Shaping a nanobody against a PTS sugar transporter subunit IIA

Our target is subunit IIA of a PTS sugar transporter from Lachnospiraceae, possibly a single domain of the full protein. Its sequence is: MLKDILAGRIQIADKAENWKKAIAMVIEPMQKDGVVEGRYLQAIYENVAVNGDYFIIMPEFAMPHTRPEYGALKNGLSLLKLREPVTFSSGQKVSYLIGIAATDSDAHVDTLAELVDVLMDEEVLEKLKNADSVEELQEVFA

We start from this nanobody of 114 residues: QVQLVESGGGLVQAGGSLRLSCAASGSTLSDYITGWYRQAPGKQRELVAAIFPDGRTRYADSVKGRFTLSRDNAKNTVYLQMNSLKPEDTAVYYCNVMSPDDYWGQGTQVTVSS

A model of the two together, with the target as the first chain:
Amino acid sequence: MLKDILAGRIQIADKAENWKKAIAMVIEPMQKDGVVEGRYLQAIYENVAVNGDYFIIMPEFAMPHTRPEYGALKNGLSLLKLREPVTFSSGQKVSYLIGIAATDSDAHVDTLAELVDVLMDEEVLEKLKNADSVEELQEVFA
Amino acid sequence: QVQLVESGGGLVQAGGSLRLSCAASGSTLSDYITGWYRQAPGKQRELVAAIFPDGRTRYADSVKGRFTLSRDNAKNTVYLQMNSLKPEDTAVYYCNVMSPDDYWGQGTQVTVSS
Repeated sequence: MLKDILAGRIQIADKAENWKKAIAMVIEPMQKDGVVEGRYLQAIYENVAVNGDYFIIMPEFAMPHTRPEYGALKNGLSLLKLREPVTFSSGQKVSYLIGIAATDSDAHVDTLAELVDVLMDEEVLEKLKNADSVEELQEVFA
Repeated sequence: QVQLVESGGGLVQAGGSLRLSCAASGSTLSDYITGWYRQAPGKQRELVAAIFPDGRTRYADSVKGRFTLSRDNAKNTVYLQMNSLKPEDTAVYYCNVMSPDDYWGQGTQVTVSS
């Protein structure tokens, strides 16, 4: 379940200085918890340099991730809600970042399936948009 | 070397139908989530339909009841049947495979005239 994979790695911030900082902010809790190695963040940046904003798959949502062999030690999620959106290089405005780490492609697909299923549910999206505390954000994924 | 090729776009009058195809090579579509996205001029890209490895489908509210997503595993192709088209459906439509590398097609234009 998404709540277990999140393991309380949920943040709200007023803004991020730029999109690179936003990615760093959402990945840091997973690095602190030993979910990813330090090189995971850099590998995400390198993938963006080559492939652009490949992980912006819904309006306002970015899901920073990269291949497991670039430093994913465990399956994990991290959520960052920004009260002021950050603009990515593609011009896309993002208010929600969901960092994803998965130890293999099957785990990645399973996690994404749960996320897509939840994020395409308009009631869930409305609760997410209206949440104004970490506790409220946690309840969206309960 | 995953390649996704969208086809089936075109010009159609409001109320008409189109069937989009996303043919994949280098990846087995039934192992991943395949999404159909669209981007209209001046708007952000949006996910309109997704088909899951188990065959479940999800749709954005704006297209529910009008669009149907299906997969032909033998042809490694995902289809988006678009009925009752509206001018608001005018966009470039993209196919995406949600893998660790997130492969995207080049897109196919759909134009719905009034």

Numbering runs sequentially along each chain, with no antibody scheme. The structures are computed, and each effect we discuss comes from a model's assessment of the interface, with nothing measured.

The site includes a target helix bearing His108, Val109, Leu112, Ala113, Val116, Asp117 and Met120, and neighbouring loops bearing Tyr54, Ile57, His65 and Arg67. The nanobody's CDR1 and CDR2 face the helix, CDR3 reaches between helix and loops, and some framework residues join in. At each step, a script alters the best design so far, which we call the incumbent.

Step 1. Here we examine phenylalanine 52 to threonine, methionine 98 to asparagine and proline 100 to isoleucine. Predicted binding is greatly diminished, and the pose shifts. In CDR2, Thr52 trades target Ala113 for Met120. In CDR3, Asn98 loses target Val116, while Ile100 gives up Arg67 and the backbone hydrogen bond to His65. Smaller polar side chains may cover the greasy helix poorly, though we cannot single out one replacement.

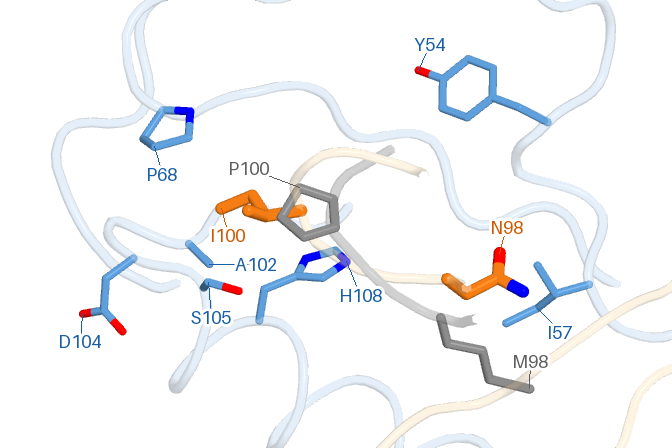
Proline 100 to isoleucine and methionine 98 to asparagine near target Ile57, Pro68 and His108, with old side chains gray, new ones orange and target residues blue. These views use one predicted model apiece and draw its polar contacts as dashes; the text follows the consensus of the predictions, so the two can differ.

Step 2. Introduced into CDR3, aspartate 102 to tyrosine and tyrosine 103 to tryptophan give a predicted affinity that is conserved. Tyr102 exchanges a hydrogen bond to target His65 for packing against His65, Ile57 and Leu112, but neighbouring binder residues loosen their contacts. Perhaps these changes cancel. Position 103 makes no lasting contact either way, and we keep the incumbent.

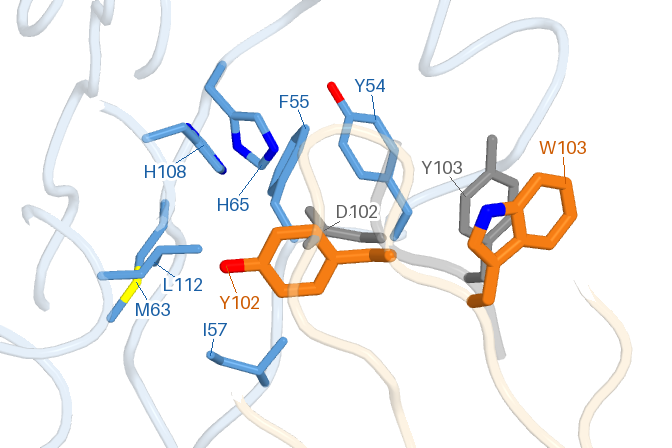
Aspartate 102 to tyrosine and tyrosine 103 to tryptophan, with target Tyr54, Ile57, His65 and Leu112.

Step 3. The aspartate 31 to leucine mutant should bind much as the incumbent does. Both side chains at this CDR1 position only graze target Val109, so swapping charge for hydrophobicity presumably has little to act on. We leave it aside.

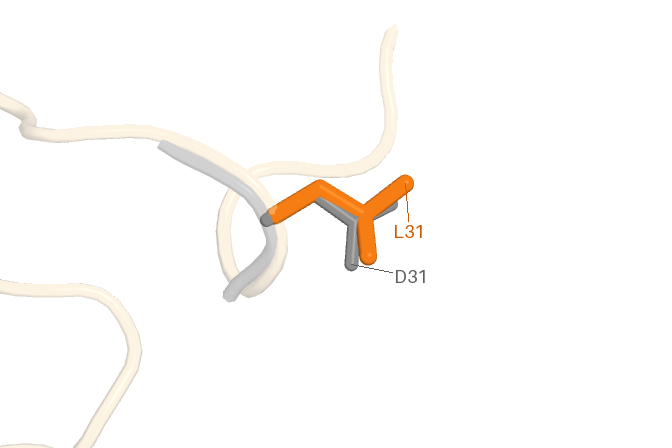
Aspartate 31 to leucine, with no target residue near enough to draw.

Step 4. Now we examine aspartate 31 to proline, serine 99 to proline and aspartate 101 to tyrosine. Modelled binding is diminished. Pro31 stays peripheral, and Pro99 settles against target His65 and Ile100. Tyr101 finds a hydrogen bond to target Asp104 but forfeits the salt bridge to Arg67. That lost charge pair is one plausible cost, and the prolines may also constrain their loops.

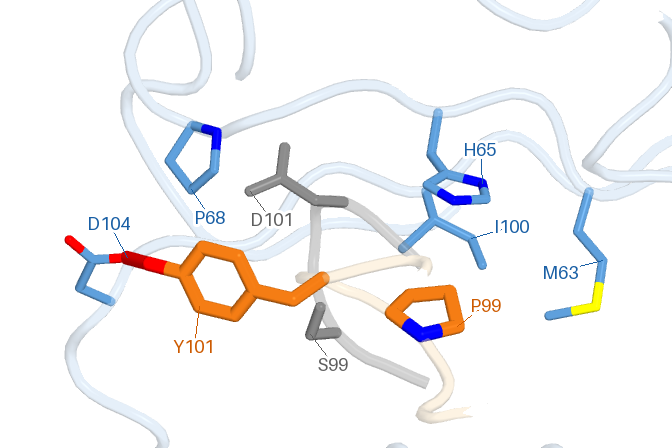
Serine 99 to proline and aspartate 101 to tyrosine near target His65, Ile100 and Asp104, with the old binder laid onto the new pose.

Step 5. Together, tyrosine 32 to serine, phenylalanine 52 to glutamate and aspartate 101 to phenylalanine give a predicted affinity that is severely compromised. The model cannot place this binder reliably, so we can reason only from the old contacts. The replacements remove rings that lay on target Val109, Ala113 and Val116, along with the acid paired with Arg67.

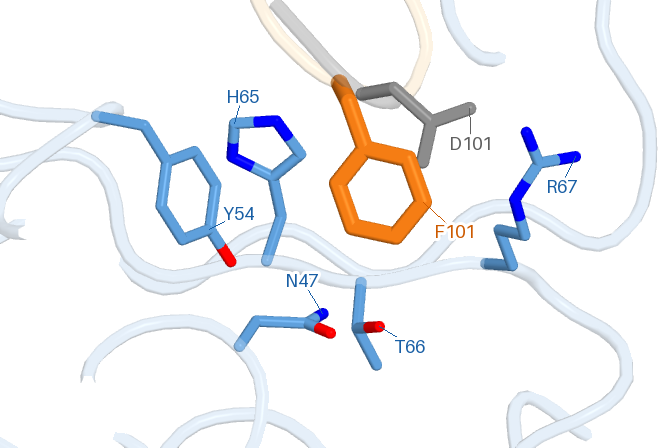
Aspartate 101 to phenylalanine, with target Asn47, Tyr54, His65 and Arg67.

Step 6. The mutant with arginine 58 to serine, methionine 98 to arginine and aspartate 101 to valine should bind far less avidly than the incumbent. Again, the binding geometry is uncertain. Binder Arg58 and Asp101 had formed salt bridges with target Asp117 and Arg67, and Met98 had rested on Ile57 and Val116. Losing those pairs while putting charge on a hydrophobic patch could explain the result.

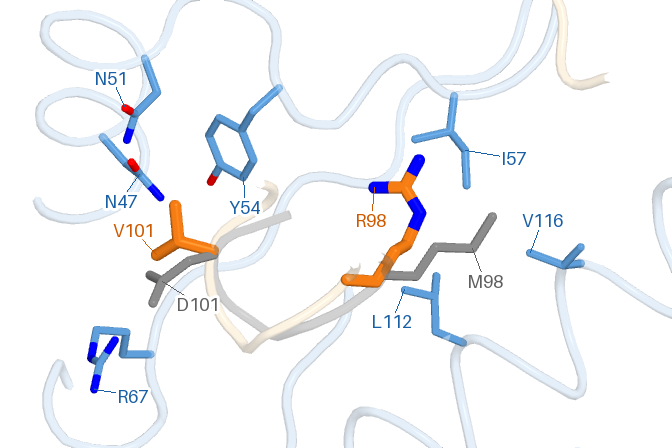
Methionine 98 to arginine and aspartate 101 to valine, with target Ile57, Arg67 and Val116.

Step 7. Here proline 100 to tryptophan is examined. Predicted binding is enhanced, and this becomes the incumbent. Trp100 keeps the backbone hydrogen bond to target His65 and the packing on Arg67, Pro68, Ser105 and His108. It also reaches Thr66, Ala102 and Asp104, and hydrogen-bonds to Ser105. Nearby, binder Ser99 and Asp101 gain hydrogen bonds. The broad indole seems to fill space that proline left open.

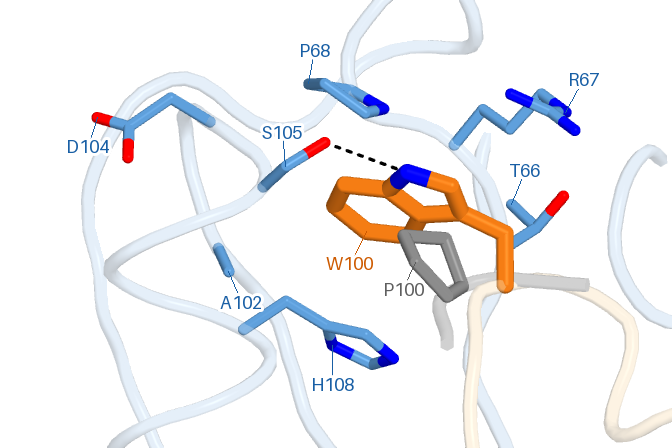
Proline 100 to tryptophan among target Thr66, Arg67, Pro68, Asp104, Ser105 and His108.

Step 8. Introduced alone, aspartate 101 to glutamate gives a computed affinity that is conserved. The longer acid keeps the salt bridge to target Arg67, although its hydrogen bond to Asn47 disappears, as do neighbouring contacts with Tyr54 and His65. Charge appears to matter more than length here. The incumbent stays.

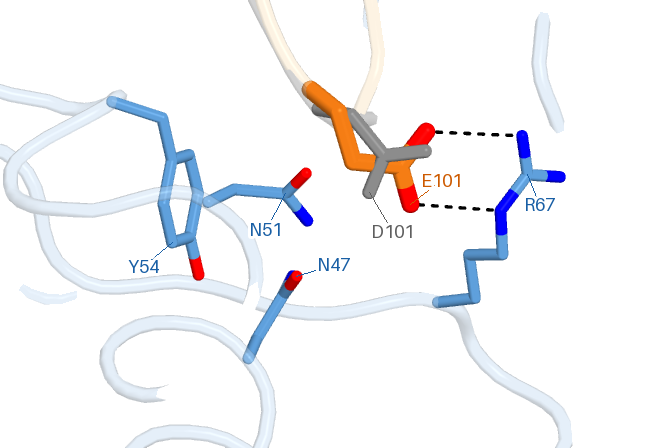
Aspartate 101 to glutamate, with target Asn47, Asn51, Tyr54 and Arg67.

Step 9. The mutant with isoleucine 33 to valine and aspartate 102 to serine should bind more avidly than the incumbent, so we carry both forward. In CDR1, Val33 keeps target Ala113 but loses Leu112. Ser102 still packs on target Tyr54 and now hydrogen-bonds to its backbone in place of His65. Other contacts are lost, so the interface offers no clear explanation.

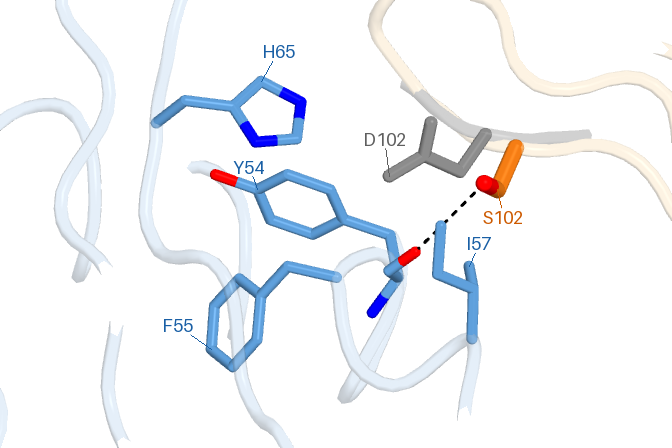
Aspartate 102 to serine beside target Tyr54, Ile57 and His65.

Step 10. Next we examine tyrosine 59 to methionine, methionine 98 to phenylalanine and serine 102 to valine. Predicted binding is diminished. Position 59 still only brushes target Met120, and Phe98 meets Ile57 and Val116 as methionine did. Val102 trades the hydrogen bond to Tyr54 for packing on Ile57, while binder Asp101 loses its bond to Asn47. Those polar losses or the stiffer ring could be responsible.

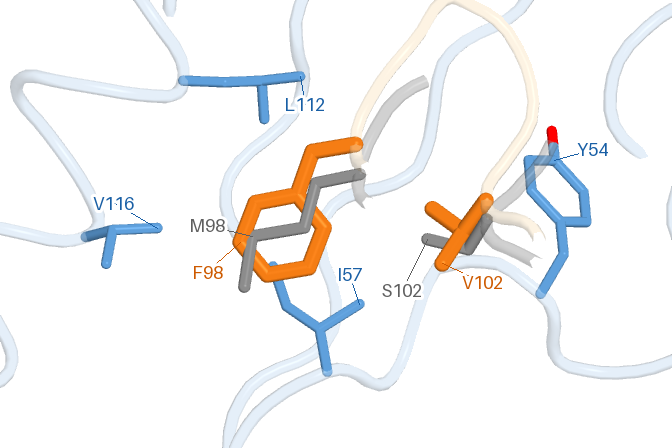
Methionine 98 to phenylalanine and serine 102 to valine, with target Tyr54, Ile57, Leu112 and Val116.

Step 11. Introduced into the incumbent, tryptophan 100 to proline gives a predicted affinity that is severely compromised. The backbone hydrogen bond to target His65 survives, but the packing shrinks to His108 alone and the bond to Ser105 is gone. This reversal of step 7 strongly suggests that the indole itself earns the benefit.

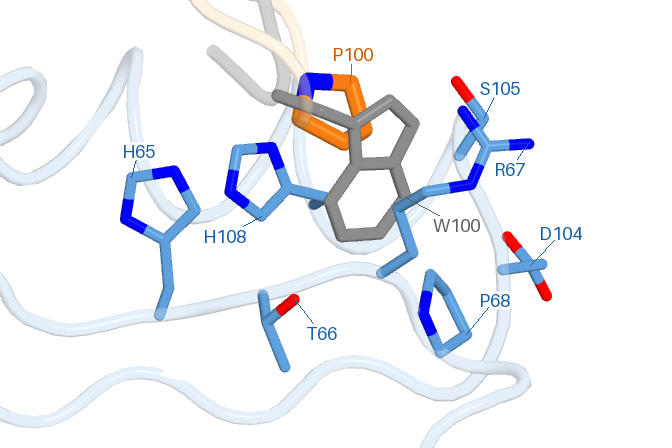
Tryptophan 100 to proline, with target His65, Arg67, Pro68, Ser105 and His108.

Step 12. The mutant with arginine 58 to lysine, serine 99 to glutamate and aspartate 101 to glutamate should bind more avidly, and it becomes the incumbent. Lys58 preserves arginine's contacts with target Asp117 and Met120. Glu99 makes a backbone hydrogen bond to His108. Glu101 retains its links to target Arg67 and Asn47 while adding packing on Asn47, Asn51 and Tyr54. Glutamate 101 alone was neutral earlier, so the credit stays with the combination.

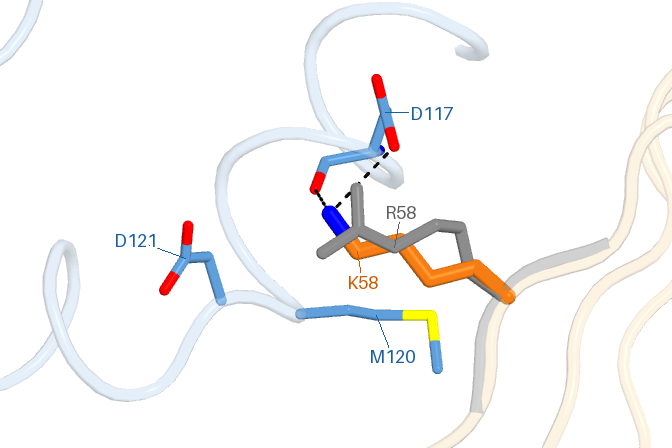
Arginine 58 to lysine beside target Asp117, Met120 and Asp121.

Step 13. Here we examine lysine 58 to arginine, tyrosine 59 to histidine and serine 102 to glutamate. Modelled binding is diminished. Arg58 makes the same contacts as lysine, and His59 remains marginal. Glu102 packs on target Tyr54 and Ile57 without serine's hydrogen bond. An unpaired charge against those side chains may be costly, but this step does not isolate it.

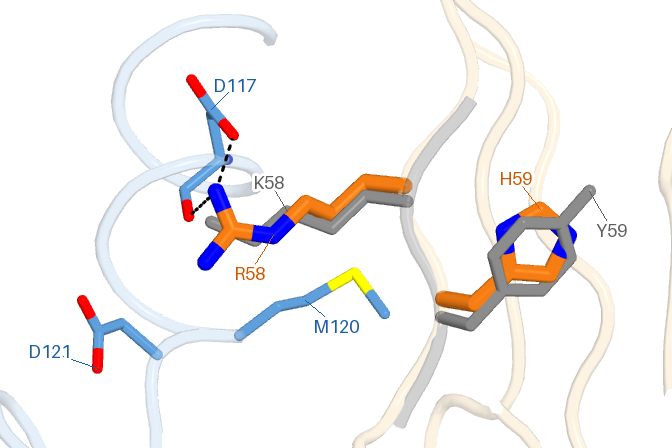
Lysine 58 to arginine and tyrosine 59 to histidine, with target Asp117, Met120 and Asp121.

Step 14. Introduced together, phenylalanine 52 to tyrosine and serine 102 to threonine give an expected affinity that is conserved. Tyr52 keeps the ring on target Ala113, Val116 and Asp117 and adds hydrogen bonds to Asp117. Thr102 retains the bond to the Tyr54 backbone and touches Ile57. The new bonds may merely replace bonds to water, and the incumbent remains.

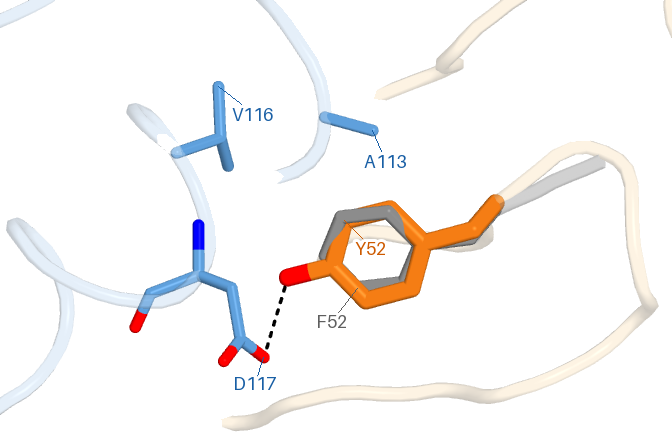
Phenylalanine 52 to tyrosine against target Ala113, Val116 and Asp117.

Step 15. The mutant with glutamate 101 to lysine and serine 102 to isoleucine should bind less avidly than the incumbent. Lys101 touches only target Asn51, losing the salt bridge to Arg67 and the hydrogen bond to Asn47. Ile102 rests on Ile57 and gives up the bond to Tyr54. Reversing the charge beside an arginine is the likeliest culprit.

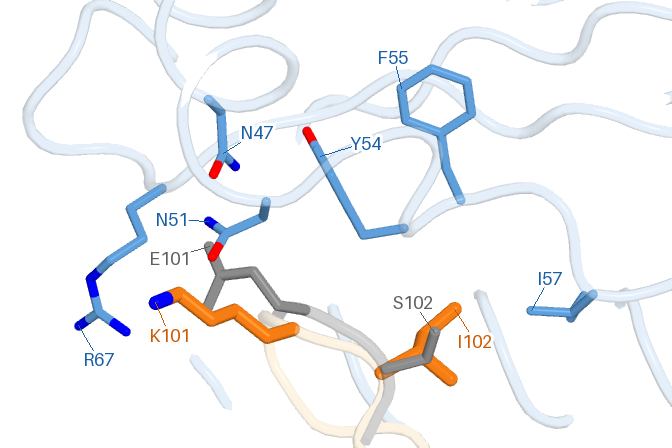
Glutamate 101 to lysine and serine 102 to isoleucine, with target Asn47, Asn51, Tyr54, Ile57 and Arg67.

Step 16. Now we examine tyrosine 32 to leucine and glutamate 101 to aspartate. Predicted binding is diminished. Leu32 scarcely reaches target Val109, where tyrosine had packed. Asp101 keeps the hydrogen bond to Asn47 but loses the other contacts, including Arg67. Aspartate formed that salt bridge in earlier designs, so any disadvantage of its length probably depends on its neighbours.

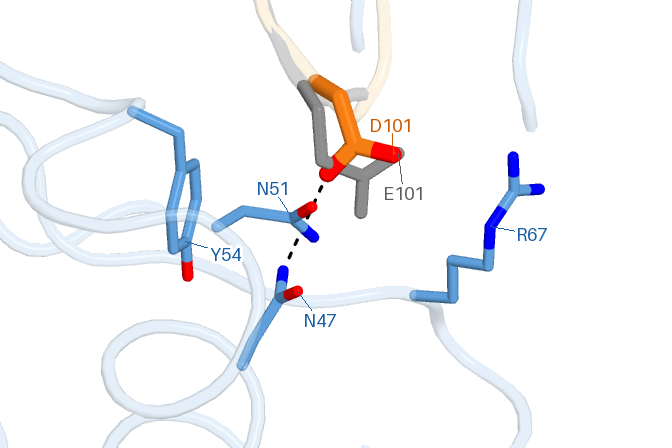
Glutamate 101 to aspartate, with target Asn47, Asn51, Tyr54 and Arg67.

Step 17. Introduced alone, glutamate 99 to arginine gives a predicted affinity that is compromised. Arg99 keeps the backbone hydrogen bond to target His108 and adds packing on Val109. Binder Val33 and Pro53 gain helix contacts, but Tyr32 loses target Val109 and Met98 loses Val116. The bulky, positive side chain may disturb how its neighbours sit on the helix.

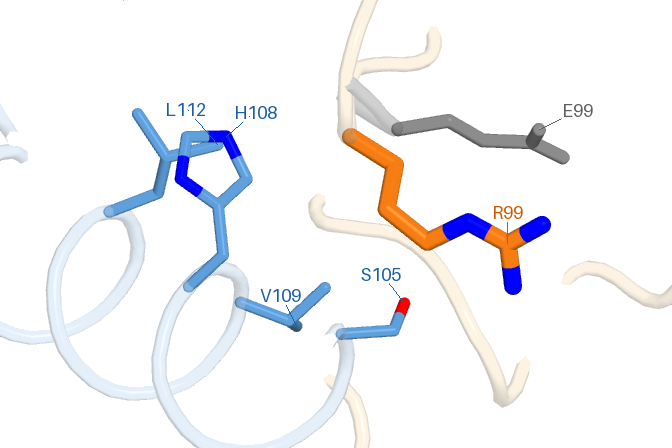
Glutamate 99 to arginine near target Ser105, His108, Val109 and Leu112.

Step 18. The mutant with tyrosine 59 to phenylalanine and serine 102 to proline should bind about as the incumbent does. Phe59 stays at the edge of target Met120. Pro102 replaces the hydrogen bond with packing on Tyr54 and Ile57, so that bond appears dispensable. Binder Met98 gains target Leu112, while Glu99 loses its bond to His108. We keep the incumbent.

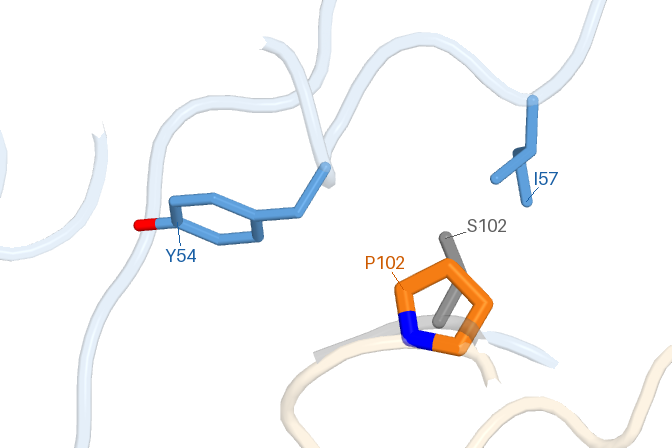
Serine 102 to proline beside target Tyr54 and Ile57.

The best design overall is therefore the one from step 12, carrying Val33, Lys58, Glu99, Trp100, Glu101 and Ser102. It is predicted to bind far better than the start, with a confidently modelled interface. Its sequence is: QVQLVESGGGLVQAGGSLRLSCAASGSTLSDYVTGWYRQAPGKQRELVAAIFPDGRTKYADSVKGRFTLSRDNAKNTVYLQMNSLKPEDTAVYYCNVMEWESYWGQGTQVTVSS

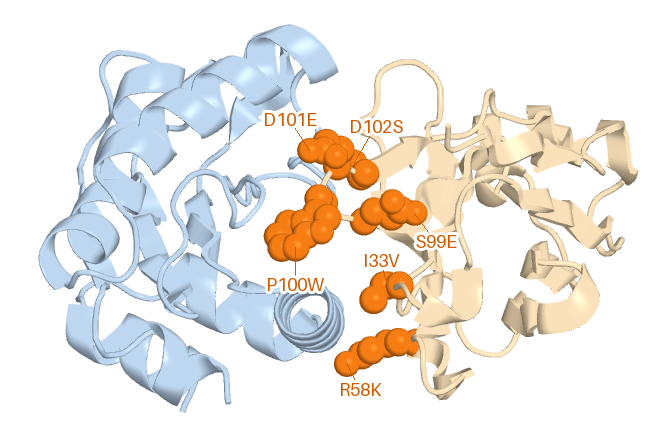
The final complex, with the target pale blue, the binder pale orange and the side chains that differ from the start as orange spheres.

So what does this target want? Above all, the predictions favor tryptophan at binder position 100, spread between the target's His65 loop and its Ser105 and His108. They also favor matched charges: an acid at binder position 101 for target Arg67, and lysine or arginine at 58 which, with binder Arg56, pairs with target Asp117.

On the target helix, they favor hydrophobic cover, with binder Tyr32 on Val109, Val33 on Ala113, an aromatic ring at 52 on Ala113 and Val116, and Met98 bridging Val116 and Ile57. This evidence is softer, since those positions changed only in combination. Binder framework residues Tyr37 and Leu47, never varied, add contacts with target Ile57 and Met120.

Binder position 102 is more permissive, with serine in the best design and threonine or proline tolerated. Positions 31, 59 and 103 contribute little direct contact. The predictions argue against returning to proline at 100 or putting arginine at 99 and, more tentatively, against removing the charges at 58 and 101 or placing polar side chains where Phe52 and Met98 cover hydrophobic surface.